# Mutations in a minibinder against a MoaD/ThiS family protein

The target is a MoaD/ThiS family protein from a Chloroflexota bacterium.

Target sequence: MKLNVEFLGLSRRLAQTKEVLLELDDRATFRDVLRELATRFPALVGPVITPKTFDLVPAHMINVDGRRVVSDLDTQPQDGQRLIIMFVEAGG

Starting minibinder sequence: SKLNKQILEDQLRRLTYFHRWRRVSAGKVAKLGSKKGARKVAFLDKHIPILKRKIAASTAIVEREAQ

Computed backbone of the complex, before any changes:
């Protein structure tokens, strides 16, 4: 499947790009997306993506097409979706 | 500076996604009585004004730099 990943905020600065196109197995999960991003953009590991477990650190989310937040990383995206990696402000 | 314009563009794009996310969530409340949708609307109603204030501050900085 093909996915467009967009970075906003800290993740954009760390990835040094606005977006990347990923090609993943059709059965890939959102966790597999984070694993691939960790490989391509090592600077995300720690500040955005947890090492070893490939989760989002608190304060970061994946939004799908601007319409919903991913609550379970072990579910699958759909081909052609836009995944927005952005910061969720904790109060300020 | 180029950094301040980038911060403003990032904030504006995030606001676009927050508005869309709120619209979709509110629709789920209206159509389905969604409790998850109601929680997202409440979250976004708290955070959209905060983001708008940051945008206003970033806009003022960019405007001062252009003078």
């Amino acid at each position: 499947m093909k996915l467009n990943v967009e970075f906003l905020g800290l993740s954009r600065r760390l990835a040094q790009t606005k977006e990347v196109l990923l090609e993943l197995d059709d059965r890939a999960t959102f966790r597999d997306v984070l694993r691939e991003l960790a490989t391509r953009f090592p600077a995300l590991v720690g500040p955005v993506i947890t090492p070893k477990t490939f989760d989002l650190v608190p304060a970061h989310m994946i939004n799908v097409d601007g319409r919903r937040v991913v609550s379970d990383l072990d579910t699958q995206p759909q081909d052609g979706q836009r995944l927005i990696i952005m910061f969720v402000e904790a109060g300020g | 500076s180029k950094l301040n314009k980038q911060i403003l563009e990032d904030q504006l794009r995030r606001l676009t996604y927050f508005h869309r996310w709120r619209r979709v969530s509110a629709g789920k409340v209206a159509k389905l009585g969604s409790k998850k949708g109601a929680r997202k609307v409440a979250f976004l109603d708290k955070h959209i004004p905060i983001l708008k204030r940051k945008i206003a501050a970033s806009t003022a900085i960019v405007e001062r730099e252009a003078q």

Nothing here is measured in a laboratory: all structures and effects on binding are computed predictions.

1. Predicted status of R13D with K54Y: affinity greatly diminished versus the parent sequence, here the starting design. In the parent, R13 on the binder's first helix lies against the target's E6 and L8 and forms a salt bridge with E6. K54, on the second helix, pairs with the target's E89. The candidate has no reliable bound structure. Removing both salt bridges and bringing an acid near E6 is the likely cause.

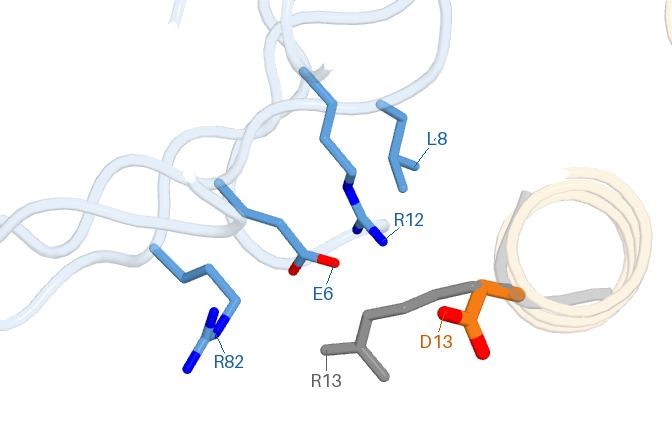
R13D overlaid on the parent's pose near target E6, L8 and R82, with the old side chain gray, the new one orange and target residues blue. These views use one predicted model apiece and draw its polar contacts as dashes; the discussion ignores those that don't recur across predictions.

2. Annotation for R13W with V24E: predicted to be strongly affinity-reducing. The model cannot place this candidate with confidence. Tryptophan offers hydrophobic surface but cannot replace the charge pairing with the target's E6. Glutamate could in principle pair with the target's R67, against which binder V24 rests, but no benefit is evident in this combination.

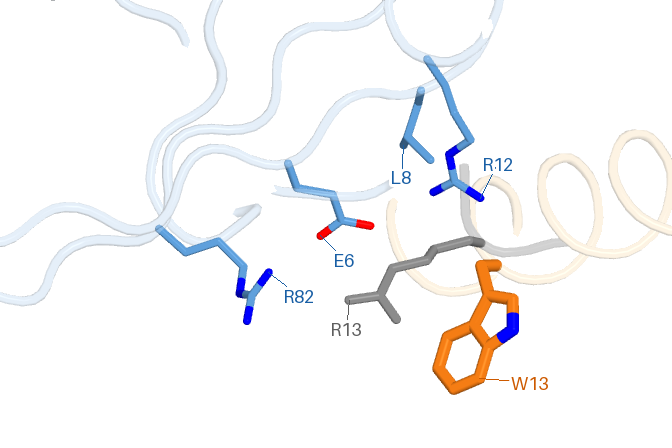
R13W overlaid on the parent's pose, with target E6, L8, R12 and R82.

3. Modelled binding after R13W, Y17H and R20T is far worse than that of the parent sequence. Binder Y17 normally hydrogen-bonds to the target's E6 and packs against its E6, L8, G66 and I84, while binder R20 hydrogen-bonds to the backbone of target D65. No dependable pose remains. The mutations probably weaken polar anchors on three successive helical turns.

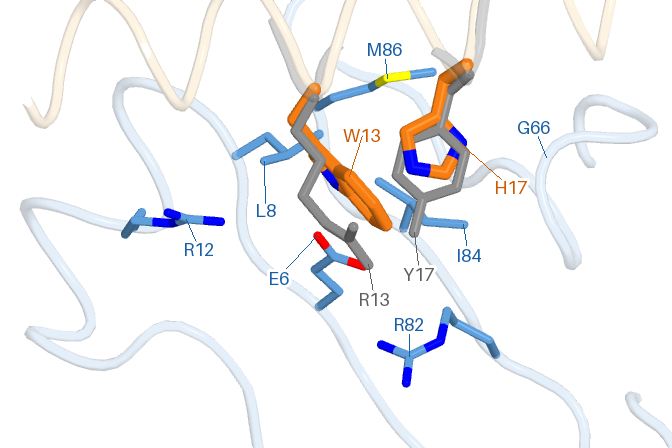
Y17H and R13W on the parent's pose, with target E6, L8, G66 and I84.

4. With Y17H, R20I and I50V, the binder is expected to bind much more weakly. Its placement is again uncertain, although binder R13 is intact. Histidine has less reach than tyrosine, and the isoleucine side chain cannot donate a hydrogen bond to the target's D65 backbone. These changes seem more consequential than trimming I50, which only grazes target E89.

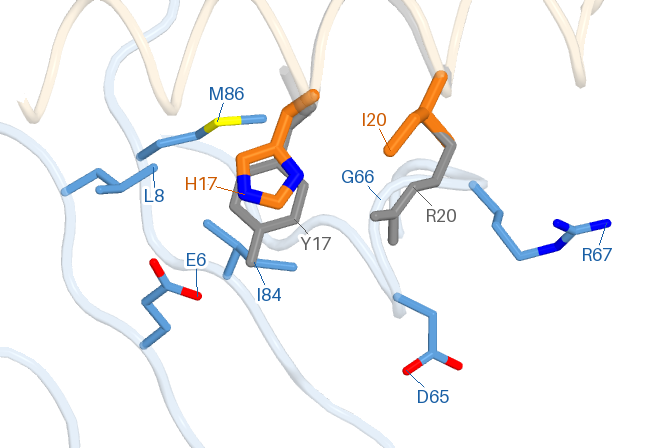
Y17H and R20I on the parent's pose, near target E6, D65, G66 and I84.

5. The Y17V, R20Y and I50N mutations severely compromise predicted affinity. Valine lacks both the hydroxyl that meets the target's E6 and the ring that spans its L8, G66 and I84. A tyrosine at binder position 20 is unlikely to reproduce arginine's flexible reach to target D65. No credible complex emerges to separate these effects from that of the peripheral I50N.

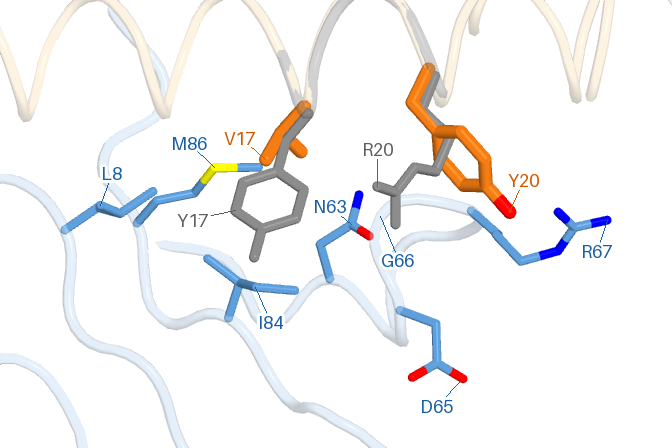
Y17V and R20Y on the parent's pose, near target L8, D65, G66 and I84.

6. Predicted status of R13K with Y17L: affinity sharply diminished. Lysine keeps the charge and leucine keeps a hydrophobic side chain, yet the binding mode is unresolved. Both original residues engage the target's E6 and L8, which suggests that this patch needs the specific geometry of arginine, the tyrosine ring and hydroxyl, or both.

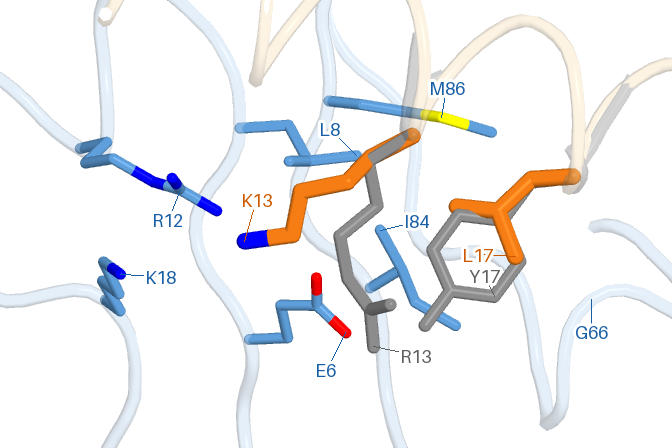
Y17L and R13K on the parent's pose, beside target E6, L8 and I84.

7. Annotation for D10E, F18L and H47V: strongly affinity-reducing in the prediction. In the parent, D10 touches the target's L8 and hydrogen-bonds to its G9 backbone, F18 rests on target M86, and H47 on target E89. The candidate has no well-defined pose. A longer acid may misplace the backbone hydrogen bond, and losing two rings may loosen packing.

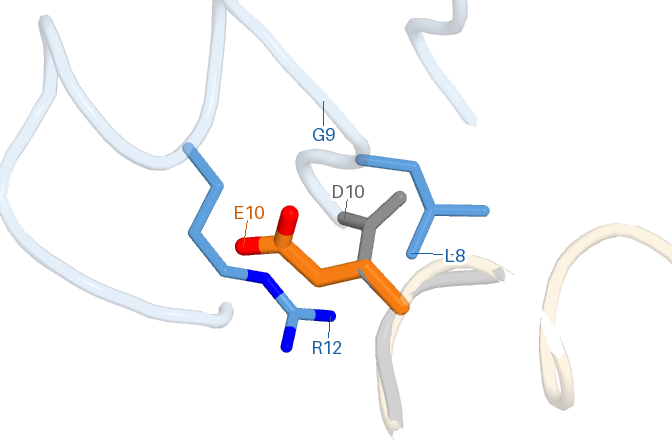
D10E on the parent's pose, with target L8, G9 and R12.

8. Computed binding after R14Q, V24P and F43H is far below that of the parent sequence. The replaced residues contact the target's M86, R67 and V88, respectively, and the new contacts cannot be assigned reliably. Proline is a plausible culprit because it lacks the backbone NH that a helix uses for hydrogen bonding, but no mutation is tested alone.

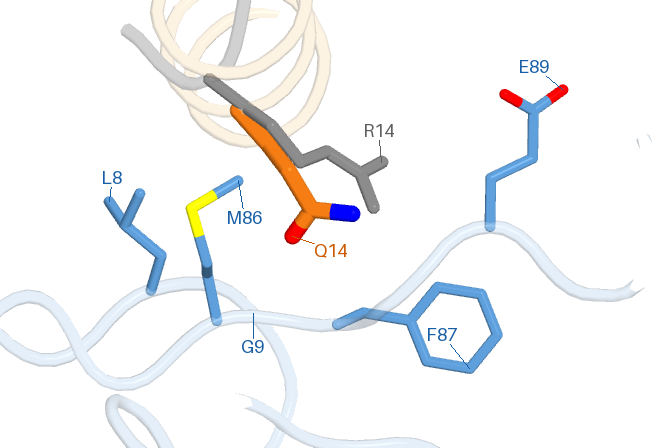
R14Q with target L8, G9, M86, F87 and E89.

9. If V29A, K31Q and H47K are made, the binder is predicted to bind far worse. No trustworthy pose is found. Of the three original residues, only H47 steadily touches the target, at E89. Lysine might be expected to suit that acid, so the loss may instead reflect a need for the histidine ring, or an indirect effect on the binder's fold.

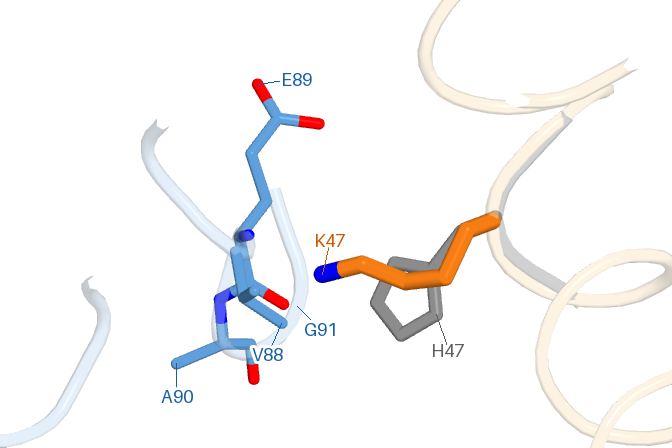
H47K on the parent's pose, beside target V88, E89, A90 and G91.

10. The D10H, R13L and R14Y mutations cause a large drop in predicted affinity. They alter neighboring first-helix residues that contact the target's E6, L8, G9 and M86, and the model settles on no clear arrangement. Leucine cannot form the E6 salt bridge, and histidine probably cannot copy aspartate's bond to the G9 backbone.

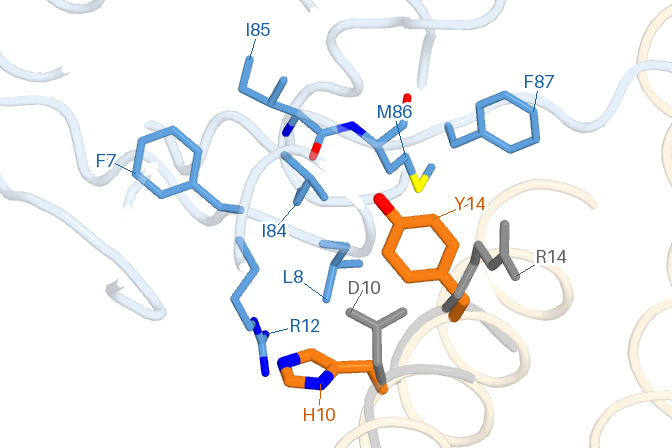
R14Y and D10H on the parent's pose, near target L8, R12, M86 and F87.

11. Predicted status of R14Y, R20L and V24D: affinity diminished versus the parent sequence. The decline is smaller than for the preceding candidates, though the pose is still uncertain. Leucine gives up the hydrogen bond to the target's D65 backbone, and aspartate favors helices poorly. The contacts do not explain why this loss is milder.

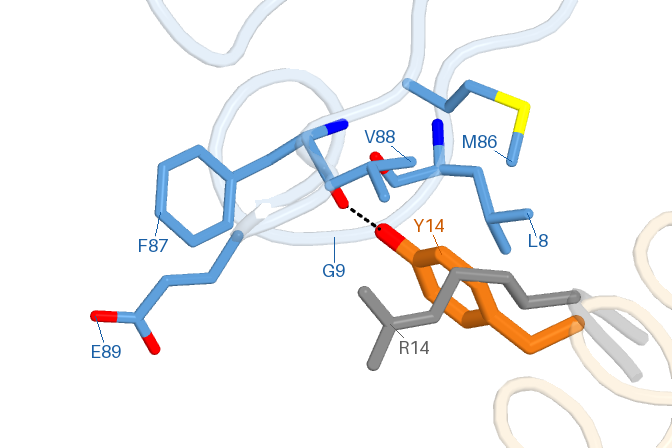
R14Y with target L8, G9, M86 and F87.

12. Annotation for D10N, Y17M and W21D: expected to reduce affinity greatly. Binder W21 packs against the target's M61 and V69, and its backbone hydrogen-bonds to that of target G66. Aspartate puts a small charged group at this hydrophobic patch, while methionine loses the tyrosine's bond to target E6. Either could account for the lack of a convincing complex, and the neutralized D10 may contribute.

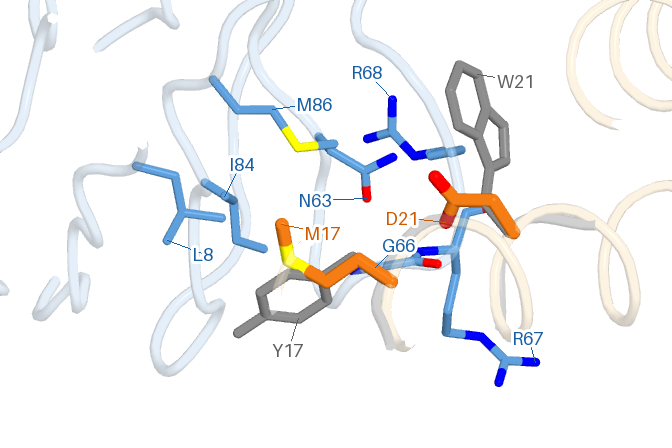
Y17M and W21D on the parent's pose, near target L8, G66, R67 and I84.

13. Predicted binding after R20K and V24L is far worse than that of the parent sequence. Both mutations are conservative, yet the binder cannot be docked with confidence. Lysine may not reproduce arginine's fit against the target's D65 backbone and G66, or leucine may be too large beside target R67.

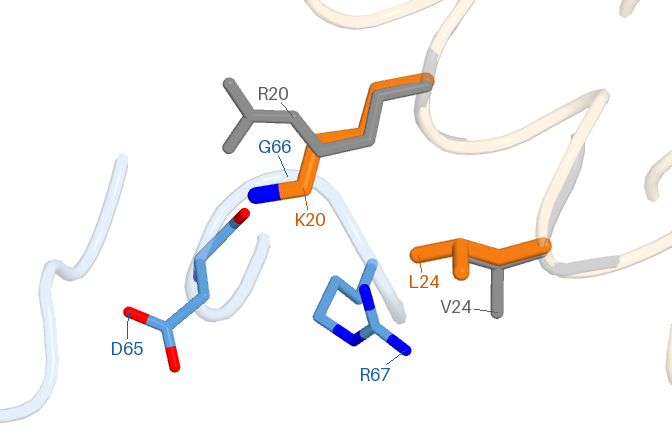
R20K and V24L on the parent's pose, with target D65, G66 and R67.

14. With R14W, V29A and K40D, the binder is predicted to bind far better. Where R14 touches only the target's M86, W14 covers its L8, G9, M86 and F87. Elsewhere, binder Q6 gains contact with target R12, Y17 with M86 and R20 with R67, while binder R13 loses its packing on E6 and L8. The broad indole plausibly suits this largely nonpolar surface. Positions 29 and 40 have no steady target contact before or after, but indirect contributions cannot be excluded. This candidate becomes the parent sequence, with all three mutations.

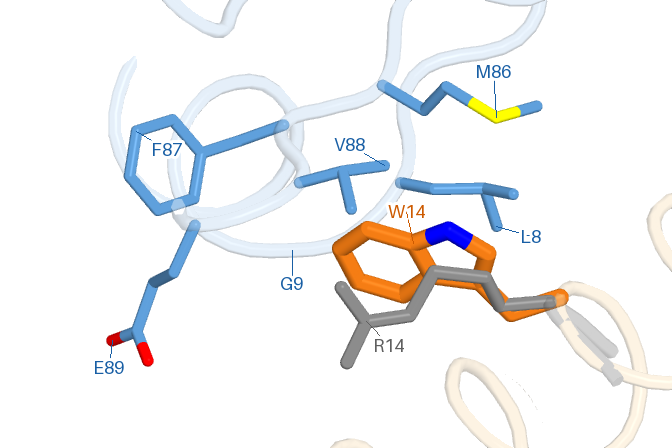
R14W with target L8, G9, M86 and F87.

15. The Q6V, R20K and K54L mutations badly compromise modelled affinity relative to the new parent. They shorten the residue touching the target's R12, alter the one lying along its D65, G66 and R67, and remove the salt bridge to its E89. No reliable pose survives. R20K is shared with candidate 13, which suggests, without proving, that charge alone is insufficient there.

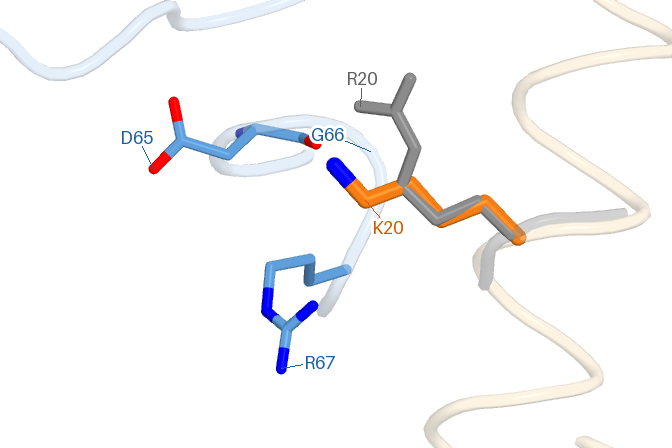
R20K on the parent's pose, beside target D65, G66 and R67.

16. Predicted status of W14Q, V24S and F43L: affinity improved over the parent sequence. Q14 trades the tryptophan's broad packing for a hydrogen bond to the target's F87 backbone. S24 keeps contact with target R67 and adds a bond to its backbone. L43 loses the phenylalanine's contacts with target M61 and V88, but binder R13 regains its packing on E6 and L8, and binder D10 now packs on G9. The new hydrogen bonds and closer seating may outweigh the lost aromatic surface. Glutamine's presence here also suggests that V24P or F43H drives the loss in candidate 8. All three mutations are carried forward.

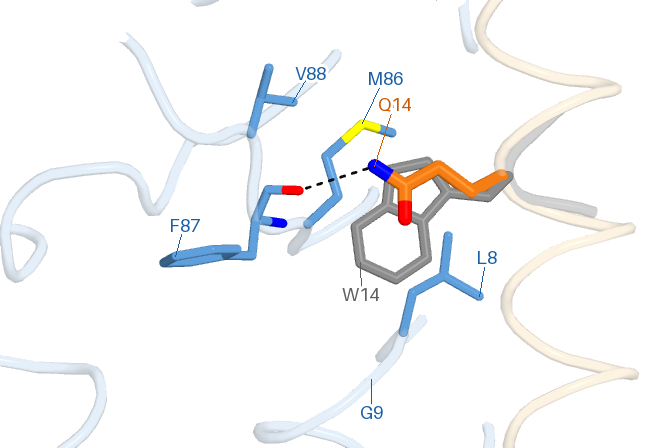
W14Q with target L8, G9, M86, F87 and V88.

17. Annotation for R13K, F18M and W21Y: predicted to be strongly affinity-reducing. In this parent, F18 rests on the target's V88, W21 on its M61, R67 and V69, and R13 pairs with its E6. Each replacement is chemically similar, but the resulting pose is unreliable. Shape therefore seems to matter at one or more of these sites, beyond charge or hydrophobicity.

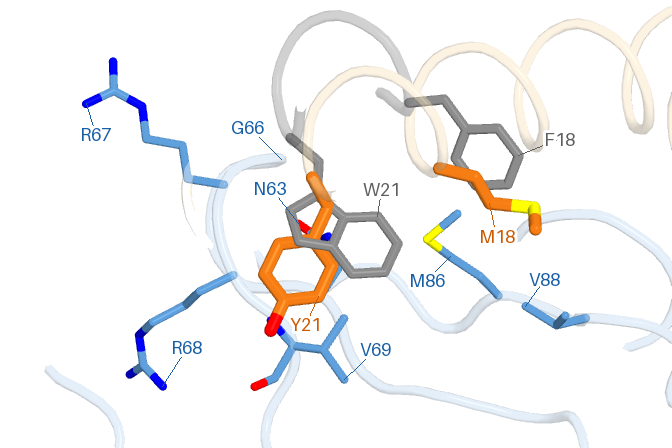
W21Y and F18M with target G66, R67, V69, M86 and V88.

18. Modelled binding after F18Y and I50E is much weaker than that of the parent sequence. The candidate lacks a dependable bound structure. The added hydroxyl may be poorly accommodated beside the target's nonpolar V88. Binder I50 has no steady target contact, so glutamate might instead disturb the binder's own packing or repel the nearby target E89.

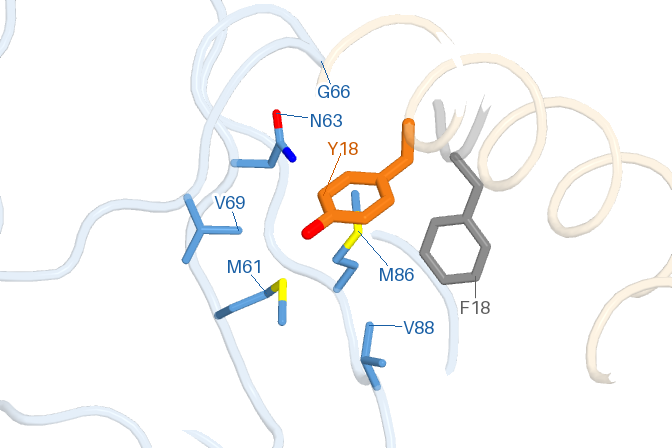
F18Y on the parent's pose, near target M61, V69, M86 and V88.

19. If S24V and K46Y are made, the binder is expected to bind better. Restoring valine gives up the hydrogen bond to the target's R67 backbone but keeps the packing, so that bond appears dispensable. K46 only brushes target G91 and G92, whereas Y46 packs on G91, plausibly because a flat ring lies well against glycine's exposed backbone. Binder L43 gains contact with target A90, and binder D10 loses its packing on G9. Both mutations are kept, and their contributions are not separated.

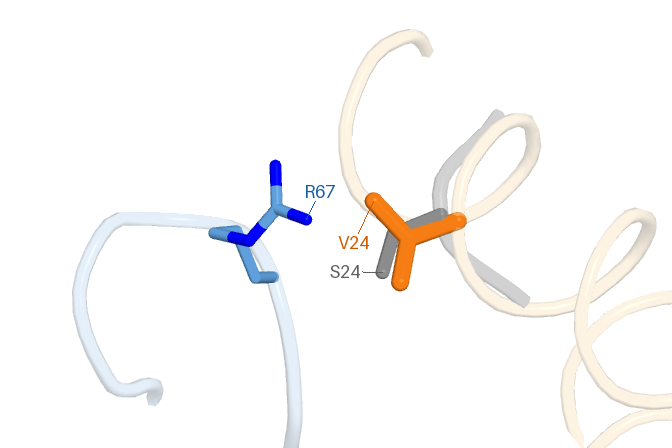
S24V beside target R67.

Candidate 19 is the best design overall. It differs from the start by R14Q, V29A, K40D, F43L and K46Y, and has a confidently modelled interface and far better predicted binding.

Final sequence: SKLNKQILEDQLRQLTYFHRWRRVSAGKAAKLGSKKGARDVALLDYHIPILKRKIAASTAIVEREAQ

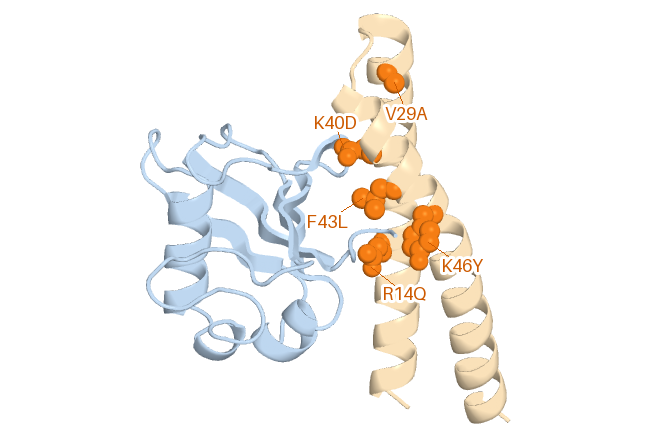
The final complex, with the target pale blue, the binder pale orange and side chains that differ from the start as orange spheres.

The predictions favor a first helix that combines precise polar contacts with aromatic packing. Binder R13 and Y17 both engage the target's E6 and L8, and Y17 also covers its G66, I84 and M86. Binder D10 and R20 hydrogen-bond to the target backbone at G9 and D65, and the binder's E9 and D10 form salt bridges with target R12, E9 also with K18. Phenylalanine at 18 suits target V88, and tryptophan at 21 suits target M61 and V69.

Position 14 is more adaptable, accepting tryptophan for packing or, as in the best design, glutamine for a bond to the target's F87 backbone. Position 24 favors a small uncharged residue, valine or serine, against target R67. On the second helix, L43, Y46 and H47 follow the target's tail from V88 to G91, with H47 hydrogen-bonding to the E89 backbone.

The predictions argue against replacing binder D10, R13, Y17, F18, R20, W21 or H47, even with similar residues, and against acids or proline at position 24. Because every candidate combines mutations, these preferences describe patterns across candidates and do not establish any single residue as essential.